# Nanobody replacements at a helical face of an LprI-like protein

The target is a lysozyme inhibitor LprI-like N-terminal domain-containing protein from Alphaproteobacteria, and the sequence used may be just one domain of it. The site is a helical surface that mixes hydrophobic and charged side chains.

Target sequence: MFALILVGSLLASSQVKPSSQAEVRDICSLQNFSQVAFGNCLKAYVGESATRLATAERDAVARIENWDEDVRYRAQARGALATSNAEFLRFRARECGFASALAGGSIGTAREHWQLACVYELNISRAASLDGFVAGLPQRGS

Starting nanobody sequence: EVQLVESGGGLVQAGGSLRLSCVASGIISGMADMAWYRQPPGNERDWVATILDDLTFYADSVKGRFTVSRDNAKNTLYLQMNSLEPEDTATYYCWDERRRIWGQGTLVTVSS

A model of the two together, with the target as the first chain:
């Protein structure tokens, strides 16, 4: 008779980590009413994202090192990954410095909050990209 | 090969200050994601502070007393520790998150 519209509610989305700057800011603003509490929430998400990224980098190295391929090409891929990781760090710093600058002459905490949200998104996106790159590499002994 | 070497630990009275240094040696492209950890005697290693780009993060127990900073020109990470308490007694370790390497540690002892 009546269709329930609750399927796909906020409860379902709360099990999924935020993936964008807007999502992480929205989540942190809903539960934290002071600038300090809001900033601490963003910092917690950034910490989790840094761990997620470090894990993805380590896993990518492991999959390349166990890639069922000639050692020459495995070494070339590891070198390319190292270069790509270094350039990502430079990009993250510059991109999120730009994001921070868009807060303009606002209070300094607003600049930091924009930067934190930017860093979160870039870390999550980079981690997913790395996982995707190496997912299909044939592994020795499998 | 990158190595991390901490220095600046020692014996200090409660209420005093110390500054720890962690120098990265070898071929490096910067110290973007670095942290300080500490291991109190007989306990596990605890997170103290993180620096990520120019963002800083602190454990609640050290907020307002400790400051992490970095000098990229010298490949050096710092931990300024003020208002030290006996519970800050630990071996302090530098951690490079991206390279997944630890320093050797430097002992800080805070006496009453």
């Amino acid at each position: 008779m009546f269709a329930l519209i609750l399927v796909g509610s906020l409860l379902a989305s709360s099990q999924v980590k935020p993936s964008s700057q807007a999502e992480v800011r929205d989540i942190c603003s809903l539960q934290n009413f002071s600038q300090v509490a809001f900033g601490n929430c963003l910092k917690a998400y950034v910490g989790e994202s840094a761990t997620r990224l470090a894990t993805a980098e380590r896993d990518a190295v492991a999959r390349i090192e166990n890639w069922d391929e000639d050692v020459r090409y495995r070494a070339q891929a590891r070198g390319a990954l190292a270069t790509s990781n270094a350039e990502f760090l430079r990009f993250r710093a510059r991109e999120c410095g730009f994001a921070s600058a868009l807060a303009g002459g606002s209070i300094g905490t607003a600049r930091e909050h924009w930067q934190l949200a930017c860093v979160y998104e870039l870390n999550i996106s980079r981690a997913a990209s790395l996982d995707g790159f190496v997912a299909g590499l044939p592994q020795r002994g499998s | 090969e990158v190595q991390l070497v901490e220095s600046g630990g020692g014996l200090v009275q409660a209420g005093g200050s110390l500054r720890l240094s962690c120098v990265a040696s070898g071929i490096i492209s910067g110290m973007a994601d670095m942290a300080w950890y500490r291991q109190p005697p007989g306990n596990e290693r605890d997170w103290v502070a993180t620096i990520l780009d120019d963002l800083t993060f602190y454990a609640d127990s050290v907020k307002g007393r400790f400051t992490v900073s970095r000098d990229n020109a010298k490949n050096t990470l710092y931990l300024q520790m003020n208002s030290l308490e006996p519970e800050d007694t630990a071996t302090y370790y530098c951690w490079d998150e991206r390279r997944r390497i630890w320093g050797q540690g430097t002992l800080v002892t805070v006496s009453s």

All structures and binding effects here come from computation, not experiment. Residues are numbered sequentially along each chain, without an antibody numbering scheme. Every replacement is in the nanobody, and each mutant is compared with the parent sequence, the best design up to that point.

## The CDR loops across the helices

The first mutant is S29Y+L52I. In CDR1, S29 grazes target A86, while L52 in CDR2 rests against target R92 and V119. Predicted binding is improved, and this mutant becomes the parent sequence. The nanobody shifts, Y29 lies against target A82 and N85, I52 keeps the V119 contact, and nanobody L55 reaches target E112. The tyrosine probably covers surface that serine cannot, although either replacement could be responsible.

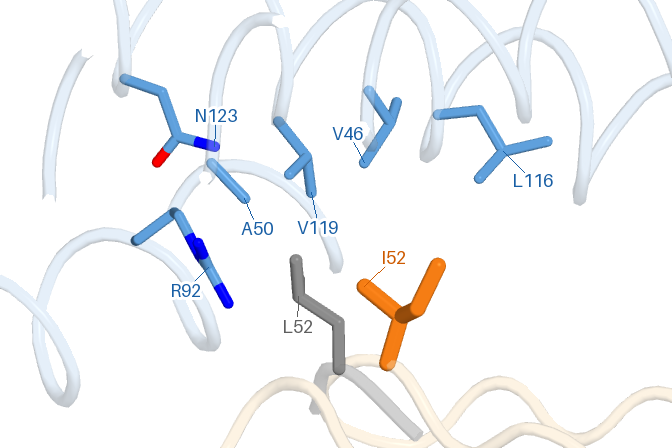
L52I near target V46, R92 and V119, with the old side chain in gray, the new one in orange and target residues in blue. Each close-up shows one of several predicted models, with close polar atoms joined by dashes; the text follows the consensus of the predictions, so the two can differ.

R98D+R100L removes two CDR3 arginines: R98 forms a salt bridge with target E57 and contacts L89, and R100 lies against target T51. Predicted binding is greatly reduced. The model finds no reliable placement for the nanobody. An aspartate facing E57 would turn attraction into repulsion, a plausible cause that cannot be separated from R100L.

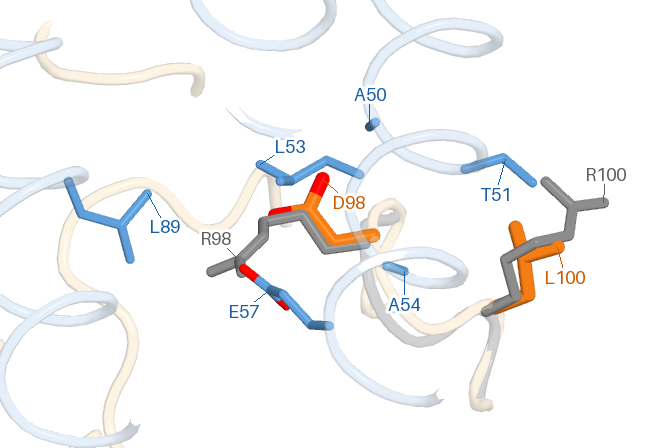
R98D+R100L laid onto the parent pose, near target T51, E57 and L89.

In A32D+L55Y, the CDR1 alanine only brushes target L89 and R92, whereas the CDR2 leucine sits against target E112, Q115 and L116. The result is a large reduction in predicted binding, with no dependable pose. A charge beside hydrophobic L89 may be costly, and tyrosine may be too bulky for the leucine's space.

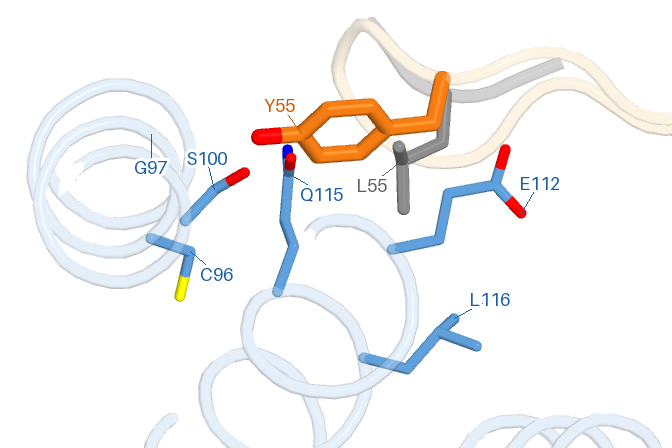
L55Y laid onto the parent pose, near target E112, Q115 and L116.

L55V+R100D shortens that same leucine and reverses the charge of the arginine beside target T51. Predicted binding is sharply reduced, and the complex is no longer modelled with confidence. Valine may not reach the target surface that leucine covers, though this mutant alone cannot exclude a cost from R100D.

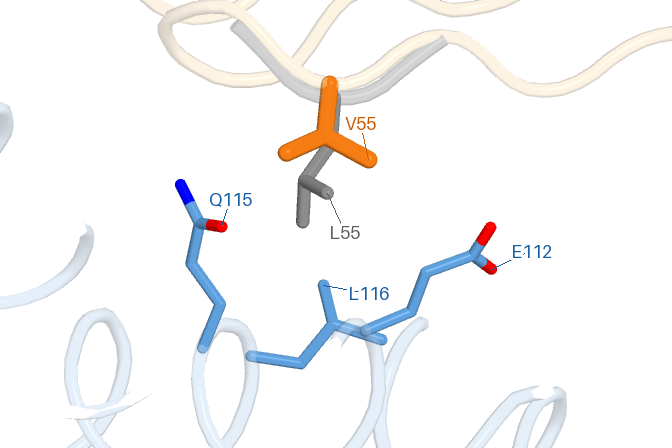
L55V laid onto the parent pose, near target E112, Q115 and L116.

A32Y+R100D pairs the same charge reversal beside target T51 with a replacement of the alanine that skims target L89 and R92. Predicted binding is greatly improved, and both replacements enter the parent sequence. Y32 spreads over target L89, R90 and A93, while D100 makes no consistent contact. The pose shifts, so that nanobody L55 gains target V119, F57 gains V46, and T56 forms a backbone hydrogen bond to K43. Nanobody Y29 loses its contacts and D54 its hydrogen bond to target Q115. The ring at 32 is the likelier source of the gain, since it covers nonpolar surface beyond alanine's reach. The presence of R100D here also makes L55V the main suspect in the preceding mutant.

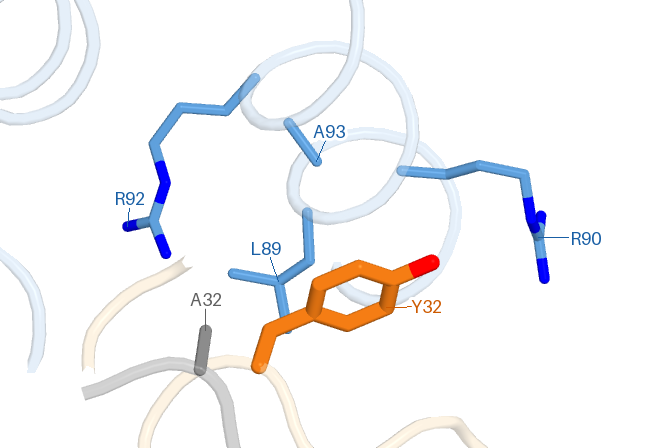
A32Y near target L89, R90, R92 and A93.

## CDR2 and the charged contacts beside it

I52W+L55Y enlarges two CDR2 residues. I52 has only glancing contact with target V46, A50, R92 and V119, and L55 nestles against target Q115, L116 and V119. Predicted binding is reduced by a wide margin, and no trustworthy pose emerges. Large rings may crowd this part of the interface, in line with the earlier L55Y mutant.

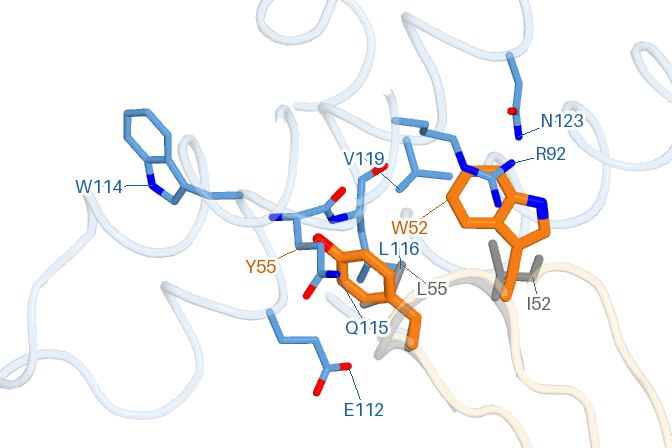
I52W+L55Y laid onto the parent pose, near target R92, Q115, L116 and V119.

D33Q+D53W replaces the CDR1 and CDR2 aspartates that form salt bridges with target R92; D53 also touches target A93. A large reduction in predicted binding follows, with the nanobody's position left uncertain. Neither new side chain can offset the arginine's charge, which probably matters, though the bulk of tryptophan may contribute.

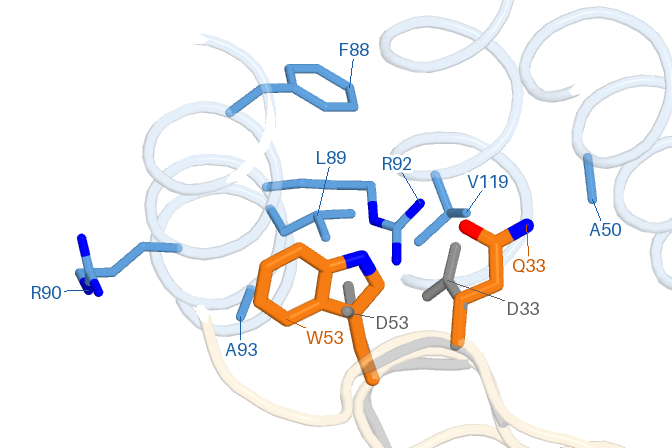
D33Q+D53W laid onto the parent pose, near target L89, R92 and A93.

I52L+F57S restores the original leucine at the lightly engaged position 52 and removes the CDR2 ring lying against target K43 and V46. Predicted binding is strongly reduced, and the model cannot settle on a pose. Leucine at 52 supports an interface in the starting design, so suspicion falls on serine, which cannot cover valine and the lysine's hydrocarbon stem as phenylalanine does.

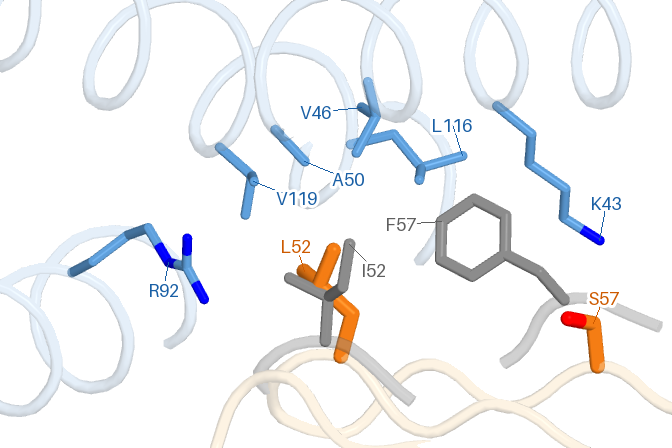
I52L+F57S near target K43, V46, R92 and V119.

F57L+R98Q replaces that ring along with R98, which now forms a salt bridge with target E57, hydrogen-bonds to the A50 backbone and contacts L53 and L89, despite lying near positively charged R92. Again predicted binding is greatly reduced, without a credible pose. Leucine lacks the flat aromatic face and glutamine lacks the charge, and either loss could matter.

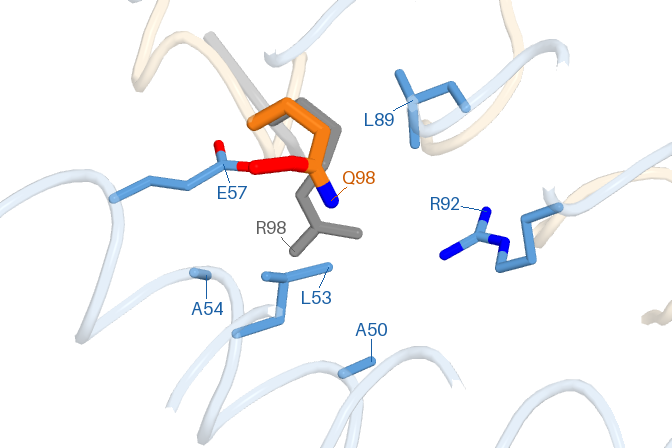
R98Q near target A50, L53, E57 and L89.

D54T+L55T places threonines in CDR2, where D54 just reaches target Q115 and L55 contacts target Q115, L116 and V119. Predicted binding is reduced. T54 and nanobody D53 form hydrogen bonds to Q115, while T55 touches target K43 and L116. Nanobody I52 settles against target V46 and A50, but D53 loses its salt bridge with R92, F57 leaves V46, and R98 loses its bond to A50. The new polar contacts apparently do not compensate for these losses and the smaller hydrophobic surface at 55.

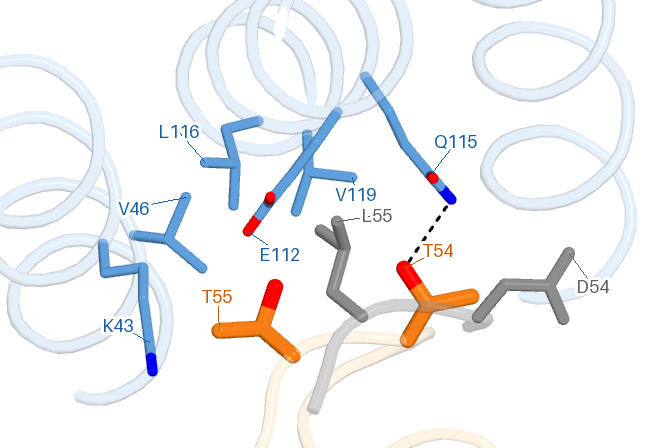
D54T+L55T near target K43, Q115, L116 and V119.

D53L+F57L exchanges both an aspartate paired with target R92 and the ring over target K43 and V46 for leucine. Predicted binding is much reduced, and no pose is well supported. Hydrophobicity alone probably cannot stand in for the charge or the ring, but their shares of the loss are unresolved.

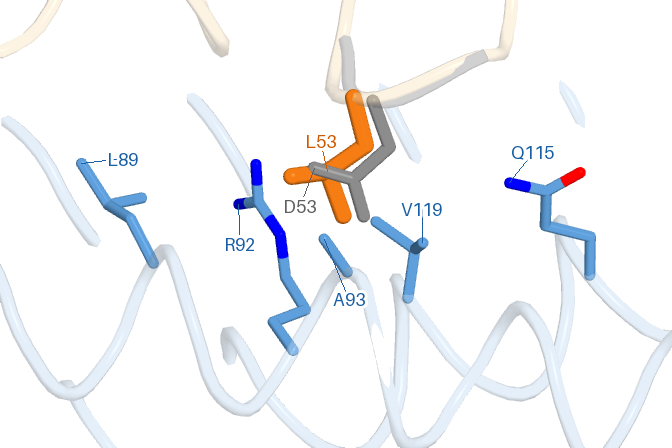
D53L laid onto the parent pose, near target L89, R92 and A93.

With D54T+F57D, the residues replaced are the aspartate at the edge of target Q115 and, once more, the phenylalanine against target K43 and V46. Predicted binding is severely reduced, leaving no convincing placement. D54T allows a pose when paired with L55T, so F57D is the likelier cause. Aspartate could in principle pair with K43, but it suits hydrophobic V46 poorly.

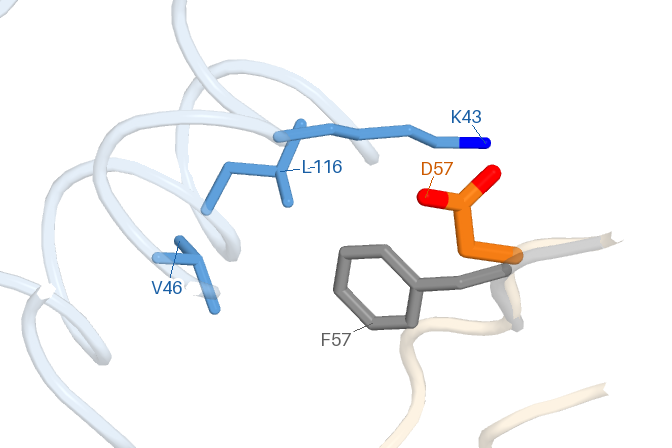
F57D laid onto the parent pose, near target K43, V46 and L116.

## CDR3 and the surface around target L89

D54S+R98Q alters the marginal contact with target Q115 and the arginine that spans target A50, L53, E57 and L89. This mutant shows reduced predicted binding. S54 hydrogen-bonds to Q115, Q98 hydrogen-bonds to E57 and still touches L89, and nanobody E97 gains a backbone hydrogen bond to target R58. A neutral hydrogen bond is probably a weaker substitute for the salt bridge, and the A50 and L53 contacts are gone. Because a pose survives here, F57L looks more responsible for the larger loss in F57L+R98Q.

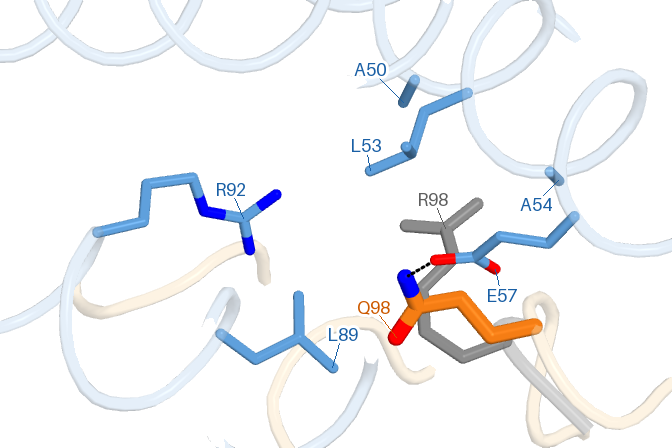
R98Q near target A50, L53, E57 and L89.

Y32I+I52M replaces the ring over target L89, R90 and A93 and the isoleucine loosely adjoining target V46, A50, R92 and V119. The reduction in predicted binding is large. M52 contacts V46 and R92, but I32 retains only L89, and nanobody R98 loses its bond to the A50 backbone. The narrower coverage at 32 is a likely cause, although methionine may also disturb the fit.

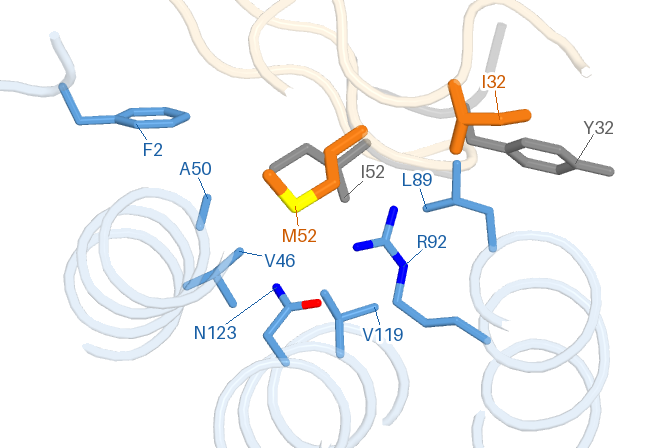
Y32I+I52M near target V46, L89, R92 and V119.

Y32F+E97L removes the hydroxyl from the ring over target L89, R90 and A93 and replaces a CDR3 glutamate that scarcely meets target A50. Predicted binding is improved, and both replacements are kept. F32 lies against target A86, L89 and R90, and L97 makes a backbone hydrogen bond to target R58. Nanobody Y29 gains a hydrogen bond to target T83 and a backbone hydrogen bond to R90. The hydroxyl at 32 appears dispensable, and CDR1 may seat better without it. The contacts reveal no specific role for the leucine side chain.

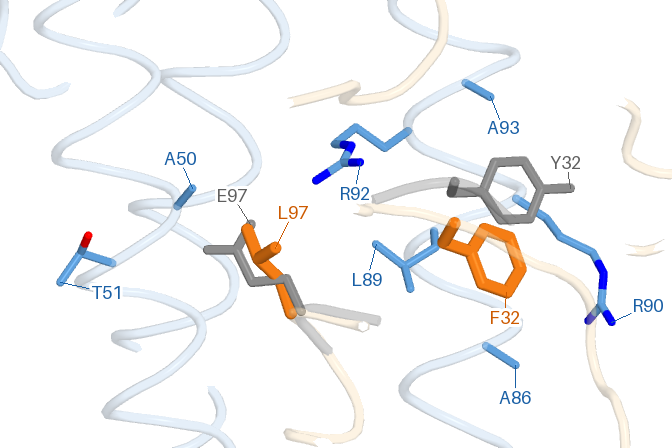
Y32F+E97L near target A50, A86, L89 and R90.

## The resulting interface

The best design overall carries S29Y+A32F+L52I+E97L+R100D, and its predicted binding is greatly improved over the start. In its confidently modelled interface, D100 forms a salt bridge with target R58, and framework Y37 contacts target F2.

Final nanobody sequence: EVQLVESGGGLVQAGGSLRLSCVASGIIYGMFDMAWYRQPPGNERDWVATIIDDLTFYADSVKGRFTVSRDNAKNTLYLQMNSLEPEDTATYYCWDLRRDIWGQGTLVTVSS

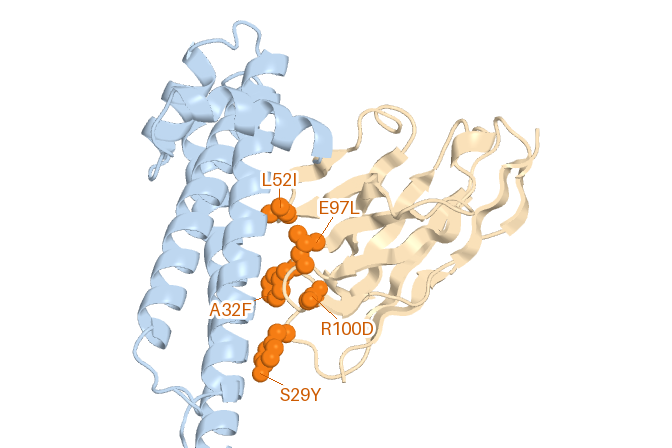
The final complex, with the target in pale blue, the nanobody in pale orange and side chains that differ from the start as orange spheres.

## What the target wants from a binder

The predictions favor an aromatic ring at nanobody position 32, over target L89 and R90, and phenylalanine at 57, against target K43 and V46. They favor leucine at 55, beside target Q115, L116 and V119, with a compact aliphatic residue at 52. The preferred charges complement the target: aspartates at 33 and 53 for R92, and arginine at 98 for E57. Y29, L97 and D100 add peripheral contacts. Since replacements are made in pairs, each single-position preference is an inference.

The predictions disfavor losing the ring at 32 or 57, placing bulky aromatics at 52 or 55, shortening L55, and removing the charges that face target R92 and E57. A new hydrogen bond from position 54 to target Q115 does not offset the accompanying losses in either mutant that forms it.